Side-chain changes in a nanobody modelled against a DUF1488 family protein

The target is a DUF1488 family protein from Pseudomonadota, possibly a single domain of it. The site combines strand residues, neighbouring loops and part of a helix. All structures and binding outcomes here come from computation, and none has been measured.

Target sequence: MIEPNQTAFILKVTRPDEAELSGQLVIFYAAITSSEEEALAIVRRAVKADAAVEPTGVRLSQQTASALVLEAGLARAL

Starting nanobody sequence: QVQLQESGGGLVQAGGSLRLSCAASGSISRNEMRGWYRQAPGKQREFVAISVYLVTDYAGSVKGRFTISRDNAKNTVYLQMNSLEPEDTAVYYCNVDNASGQYWGQGTQVTVSA

The two are predicted to dock like this:
Amino acid sequence: MIEPNQTAFILKVTRPDEAELSGQLVIFYAAITSSEEEALAIVRRAVKADAAVEPTGVRLSQQTASALVLEAGLARAL
Amino acid sequence: QVQLQESGGGLVQAGGSLRLSCAASGSISRNEMRGWYRQAPGKQREFVAISVYLVTDYAGSVKGRFTISRDNAKNTVYLQMNSLEPEDTAVYYCNVDNASGQYWGQGTQVTVSA
């Protein structure tokens, strides 16, 4: 259910994690929307406030996004 | 910090195959996104393939011909390129994106002759 003007943006989420040697845990998310700015907002609402959310500049094809059952307007950890 | 070394490029005739390797050293995790990009003379760098967790994806122009894979024991990502066409001629770069940022290799030249 992905419209032609929508793209699956991959976003990078980094949060503090004392169990990690670097002190940080990285998780990549996908969000389907029409702009990178909106994708950032979608993911920021879905994660804890102590997480940093950054664009990766990478996008999934609609075919791959559909195969992963990604839904427009929702964030999903990959 | 992460250091990346591409290898496996070269000259091949159309219809042929090459396997690119990208060995990574330094701070490596399974949470990293790994990718291949390419740049032909006079063109912008373009996406070729990515691998993140169990998800892979490809540029439409290479789908079905190229396969990205990983060997976590060797910290290496591969790009198997089959049915090569002259339009695939480019410098191929590997990329890692992790907690400390993005890292790029120096590139390996792939030249496909008619």
């Amino acid at each position: 259910m992905i419209e032609p003007n929508q793209t699956a943006f991959i976003l990078k989420v980094t949060r503090p994690d004392e169990a990690e040697l670097s002190g940080q845990l990285v998780i990549f998310y996908a969000a389907i929307t029409s702009s990178e700015e909106e994708a950032l907002a979608i993911v920021r609402r879905a994660v804890k406030a102590d997480a940093a959310v950054e664009p990766t500049g990478v996008r999934l094809s609609q075919q791959t996004a559909s195969a992963l059952v990604l839904e427009a307007g929702l964030a999903r950890a990959l | 910090q992460v250091q990346l070394q591409e290898s496996g490029g070269g000259l091949v005739q159309a219809g042929g195959s090459l396997r690119l390797s990208c060995a990574a050293s330094g701070s490596i995790s399974r949470n990293e996104m790994r990718g291949w990009y390419r740049q032909a003379p006079g063109k912008q760098r373009e996406f070729v393939a990515i691998s993140v967790y169990l998800v892979t994806d490809y540029a439409g122009s290479v789908k079905g011909r190229f396969t990205i894979s990983r060997d976590n024991a060797k910290n290496t990502v591969y790009l198997q390129m089959n049915s090569l066409e002259p339009e695939d001629t480019a410098v191929y770069y590997c990329n890692v994106d992790n907690a400390s940022g993005q890292y790029w290799g120096q590139g390996t030249q792939v030249t496909v002759s008619a």

Numbering is sequential along each chain and follows no antibody scheme. Initially, the binder's CDR1 meets the target's strands around Phe28, CDR2 extends across the Val58 loop to the Thr64 helix, and CDR3 reaches target Lys12. Each step modifies the current lead, at first the starting design, and is compared with it.

Aspartate in place of Asn31 and tyrosine in place of Glu32, both in CDR1, are predicted to diminish binding. Asn31 packs against target Val26 and hydrogen-bonds to its backbone; aspartate, lacking the amide donor, does neither. Tyr32, like the glutamate, only grazes target Phe28.

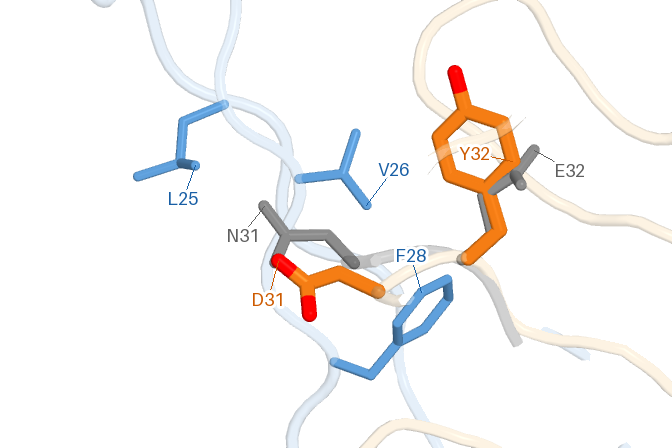
Aspartate in place of Asn31 and tyrosine in place of Glu32 near target Val26 and Phe28, with old side chains gray, new ones orange and target residues blue. These views use one predicted model apiece and draw its polar contacts as dashes; the text follows the consensus of the predictions, so the two can differ.

Asparagine in place of Asp97 and threonine in place of Ser100, both in CDR3, give a predicted gain and become the current lead. Position 97 trades its salt bridge to target Lys12 for a hydrogen bond and still packs on Lys12 and Phe28. A neutral amide may sit more comfortably beside that aromatic ring, though Thr100, which brushes target Ser22, could also contribute. Binder Asp57 and Ala99 gain packing on target Ser61 and Gln24, respectively, while binder Tyr53 loses its hydrogen bond to the Phe28 backbone.

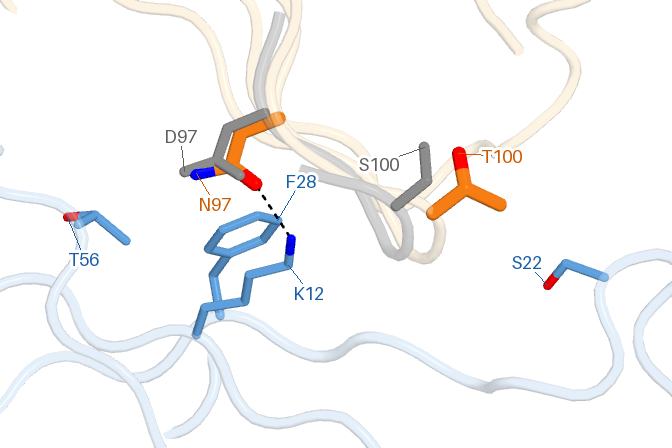
Asparagine in place of Asp97 and threonine in place of Ser100, with target Lys12, Ser22 and Phe28.

Alanine in place of Ile50 and asparagine in place of Asp57, both in CDR2, are predicted to impair binding severely. No reliable binding geometry emerges. In the lead, Ile50 rests on target Val58, while Asp57 hydrogen-bonds to target Thr64 and to both the side chain and backbone of Ser61. Either lost nonpolar bulk or the lost carboxylate could be responsible.

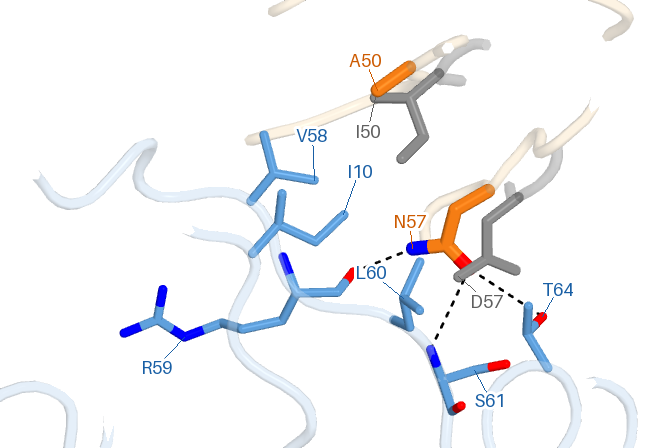
Alanine in place of Ile50 and asparagine in place of Asp57, with target Val58, Ser61 and Thr64.

Glutamine in place of Met33 in CDR1, with aspartate in place of Asn97, brings a large predicted loss. Methionine lies against target Ile10, Phe28, Thr56 and Val58, whereas glutamine keeps only Phe28. Asp97 recovers the salt bridge to target Lys12 but leaves Phe28. The loss exceeds what reversal at 97 alone might suggest, so the polar amide probably suits this largely hydrophobic patch poorly.

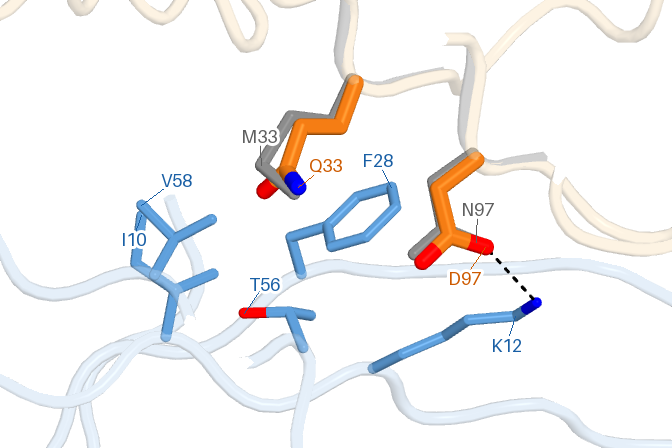
Glutamine in place of Met33 and aspartate in place of Asn97, with target Ile10, Lys12, Phe28 and Val58.

With glycine in place of Asn31 and threonine in place of Asp57, the complex is predicted to be greatly destabilized. The binder cannot be placed with confidence. Glycine has no side chain to bond with target Val26, and threonine is probably a poor substitute for a carboxylate beside target Ser61 and Thr64.

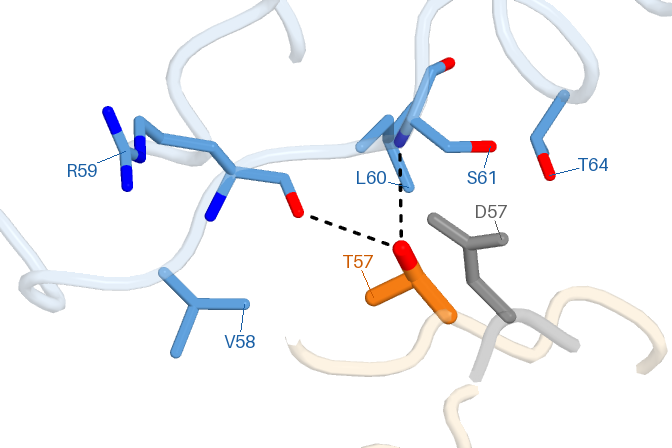
Threonine in place of Asp57, with target Ser61 and Thr64.

Proline in place of Asp57 and threonine in place of Asn97 are predicted to diminish binding sharply, leaving the arrangement of the complex uncertain. Proline's side chain cannot accept hydrogen bonds from target Ser61 or Thr64, and threonine may be too short to engage target Lys12 as asparagine does.

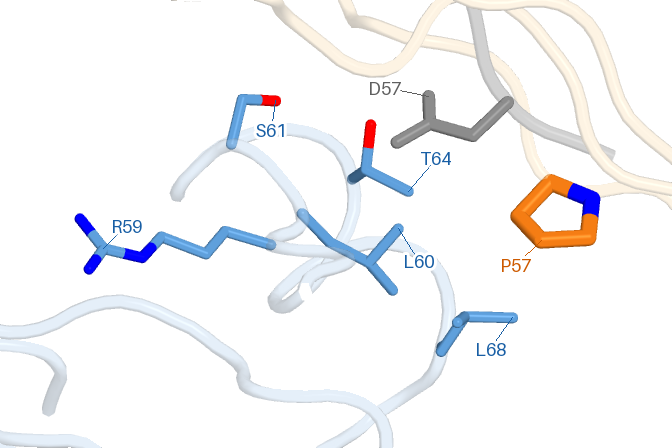
Proline in place of Asp57, with target Leu60, Ser61 and Thr64.

Serine in place of Glu32 and glutamate in place of Ile50 produce a large predicted loss. The contacts hardly differ: position 32 still skims target Phe28, and position 50 still meets target Val58. The cost may lie in pressing a charged group against a nonpolar surface.

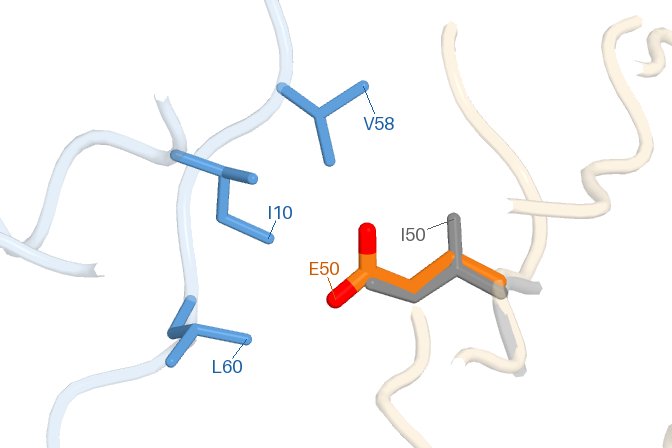
Glutamate in place of Ile50, with target Ile10, Val58 and Leu60.

Glutamate in place of Asp57 and tyrosine in place of Asn97 are predicted to impair binding. The longer carboxylate keeps the hydrogen bonds to target Ser61 and Thr64 but stops packing on Thr64. Tyrosine reaches target Thr56 and bonds to the backbone of target Pro55, yet gives up the hydrogen bond to Lys12. The new contacts apparently do not repay those lost.

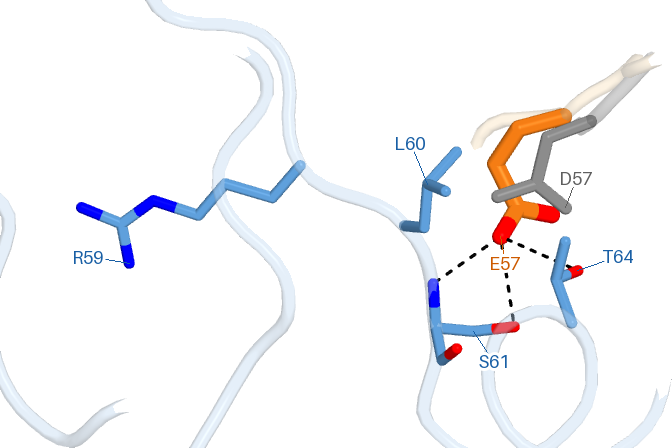
Glutamate in place of Asp57, with target Leu60, Ser61 and Thr64.

Isoleucine in place of Asn31, with glutamine in place of Val55 in CDR2, is predicted to destabilize the complex markedly. The nanobody docks differently. Ile31 has no lasting contact where asparagine held target Val26, and position 55 moves from target Leu68 to the polar Gln63 and Thr64, possibly because an amide suits the leucine surface less well.

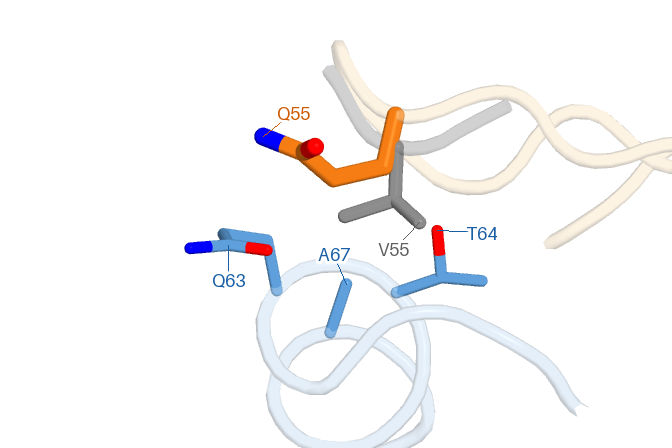
Glutamine in place of Val55 near target Gln63 and Thr64, with the old binder laid onto the new pose.

Glycine in place of Asn31 and alanine in place of Glu32 are predicted to boost binding, and both are carried forward. The hydrogen bond to target Val26 disappears, and both small residues merely brush the target near Phe28, so contacts do not explain the gain. Loop flexibility or removal of a charge may help. The result also points to Thr57 as the likelier culprit in the earlier pairing with Gly31.

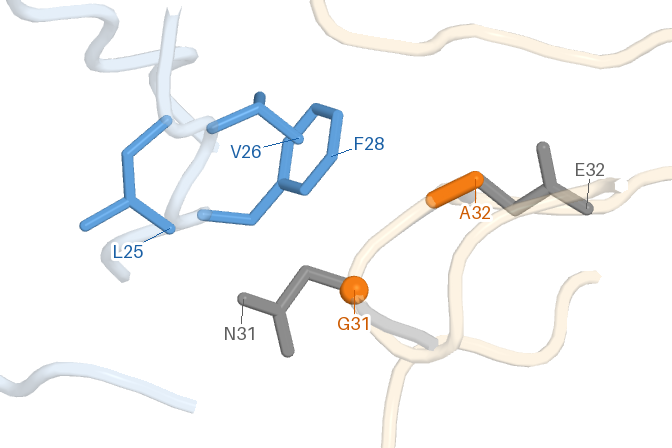
Glycine in place of Asn31 and alanine in place of Glu32, with target Val26 and Phe28.

Leucine in place of Tyr53 in CDR2 and threonine in place of Asn98 in CDR3 are predicted to improve binding, making this variant the current lead. Leucine touches target Leu78 more lightly than tyrosine does, and position 98 keeps its backbone hydrogen bond to target Lys12. No new contact accounts for the gain, although threonine's liking for extended backbones could favour that bond.

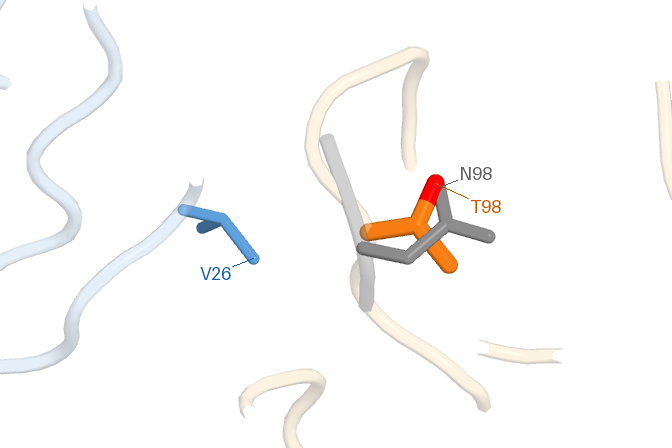
Threonine in place of Asn98, with target Val26.

Proline in place of Gly31 and threonine in place of Val55 lead to a large predicted loss. Proline packs on target Val26, which glycine only grazes, but restricts the loop. Threonine, though similar in shape to valine, loses close packing on target Leu68 and Leu78, perhaps because its hydroxyl prefers water. Binder Asp57 and Ala99 also stop packing on target Ser61 and Gln24.

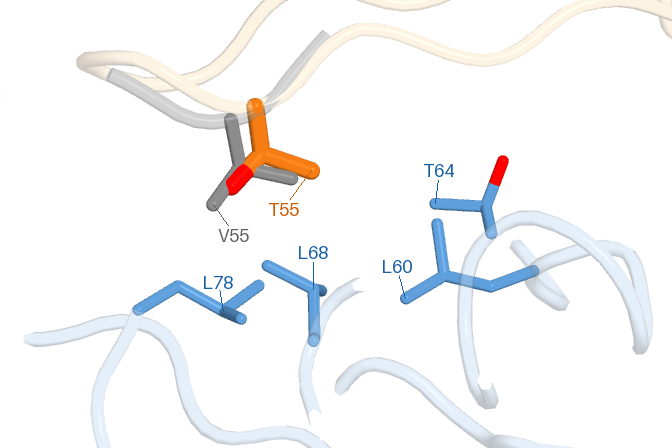
Threonine in place of Val55, with target Thr64, Leu68 and Leu78.

Tyrosine in place of Ser29 in CDR1, with lysine in place of Asn97, is predicted to diminish binding. Tyrosine packs on target Leu25 and Val26, where serine makes little contact. Lys97 keeps target Phe28 and reaches Thr56 but abandons Lys12, plausibly through charge repulsion, and binder Met33 loses its contact with target Thr56.

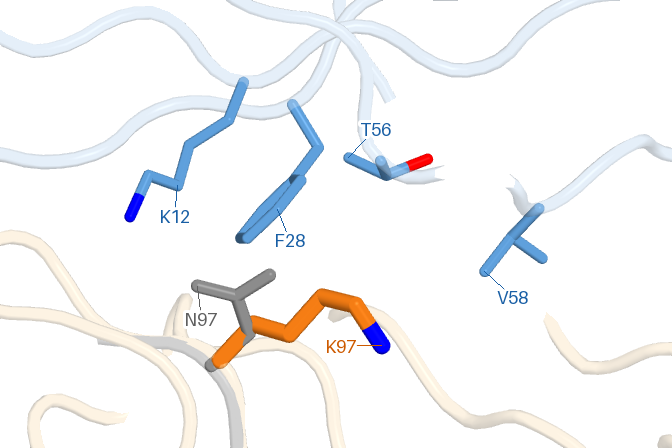
Lysine in place of Asn97, with target Lys12, Phe28 and Thr56.

Aspartate in place of the binder's Thr56 in CDR2 and glycine in place of Ala99 in CDR3 yield a predicted loss. Position 56 stays at the fringe of target Thr64. Removing the Ala99 methyl group reduces its packing on target Gln24 and Val26 to glancing contact, the more visible possible cause.

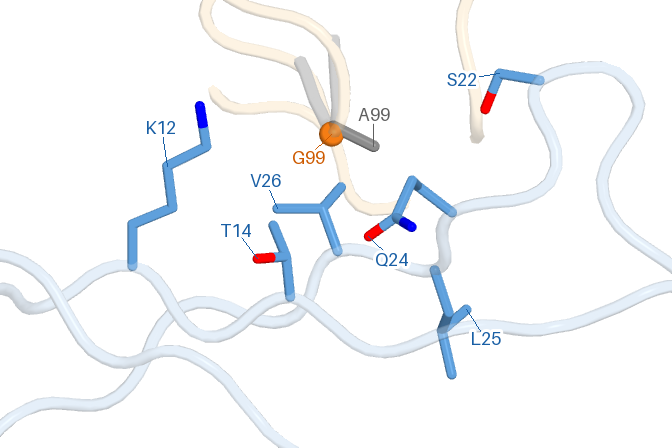
Glycine in place of Ala99, with target Gln24 and Val26.

Glutamate in place of Gly31 and asparagine in place of Asp57 are predicted to impair binding greatly. No dependable pose remains. Asparagine matches aspartate in size, so this second loss involving Asn57 suggests that charge matters beside target Ser61 and Thr64, although glutamate may also disturb CDR1.

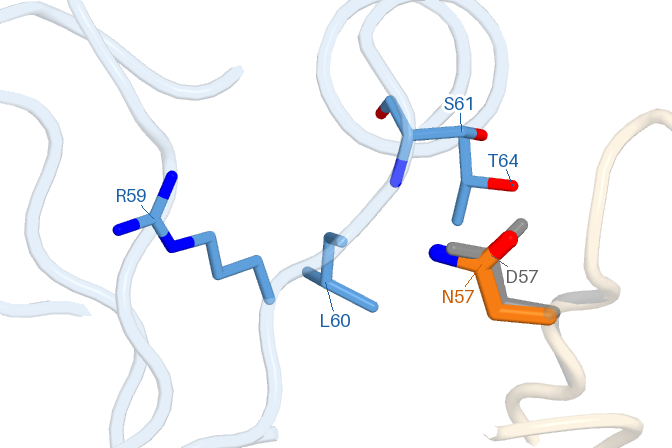
Asparagine in place of Asp57 near target Ser61 and Thr64, with the variant laid onto the earlier design's pose.

Proline in place of Gly31 and valine in place of Asp57 are predicted to destabilize the complex severely. The binder's position is again unresolved. Valine offers no acceptor to target Ser61 or Thr64, and proline may stiffen CDR1 unfavourably.

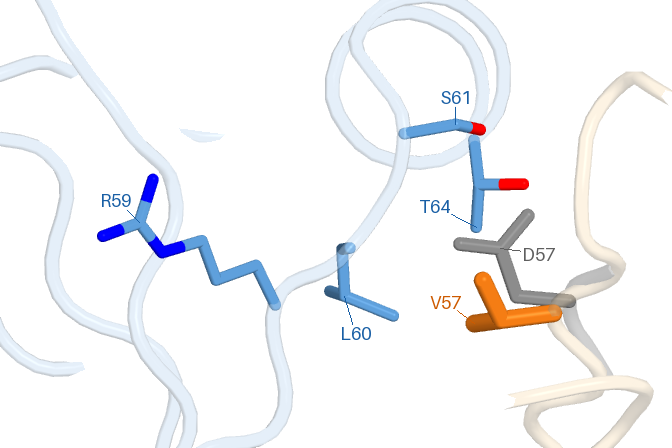
Valine in place of Asp57 near target Ser61 and Thr64, with the variant laid onto the earlier design's pose.

Phenylalanine in place of Met33, with serine in place of Gly101 in CDR3, gives a large predicted loss. No trustworthy complex forms. Gly101 only borders target Lys12, whereas Met33 fits among target Ile10, Phe28, Thr56 and Val58, where a rigid ring may be harder to accommodate than a flexible chain.

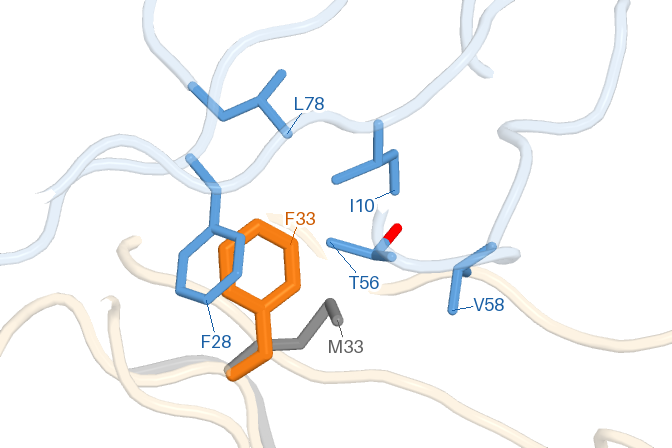
Phenylalanine in place of Met33 near target Ile10, Phe28 and Val58, with the variant laid onto the earlier design's pose.

Glutamine in place of Leu53 and asparagine in place of Gly101 leave predicted binding essentially unchanged, and the lead is retained. Glutamine packs more closely on target Leu78, while position 101 remains marginal to target Lys12. Both positions seem tolerant of these polar residues.

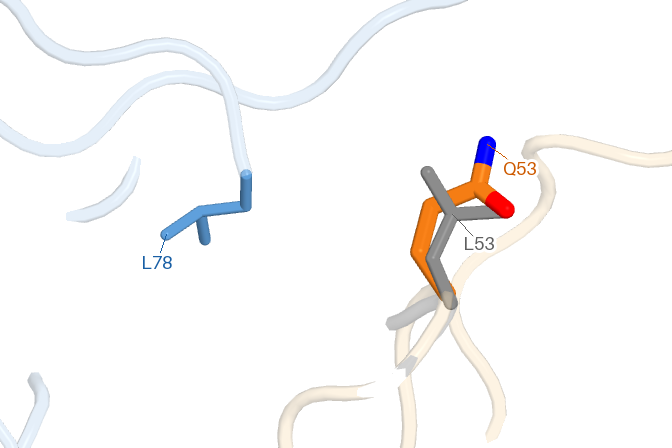
Glutamine in place of Leu53, with target Leu78.

The best design carries Gly31, Ala32, Leu53, Asn97, Thr98 and Thr100. It is predicted to bind far better than the starting nanobody, with a confidently modelled interface.

Final nanobody sequence: QVQLQESGGGLVQAGGSLRLSCAASGSISRGAMRGWYRQAPGKQREFVAISVLLVTDYAGSVKGRFTISRDNAKNTVYLQMNSLEPEDTAVYYCNVNTATGQYWGQGTQVTVSA

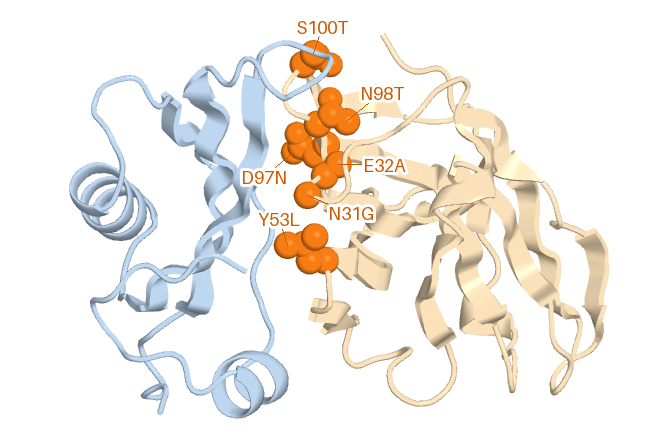
The final complex, with the target pale blue, the binder pale orange and side chains that differ from the start as orange spheres.

Because the changes come in pairs, individual preferences are inferences. The predictions favour a nonpolar centre: flexible Met33 on target Ile10, Phe28 and Val58, Ile50 on Val58, and Val55 on Leu68 and Leu78. Binder Val52 on target Phe28 and binder Lys63 bonded to target Gln63 persist but are untested. Toward target Ser61 and Thr64, the predictions favour aspartate at 57; every variant without a carboxylate there lacks a reliable pose. Toward target Lys12, they favour neutral Asn97 and a backbone hydrogen bond from position 98, with Ala99 on target Gln24 and Val26 and small residues at 31 and 32. They disfavour polar side chains at 33, 50 and 55, an aromatic ring at 33, proline at 31, and bulk or positive charge at 97.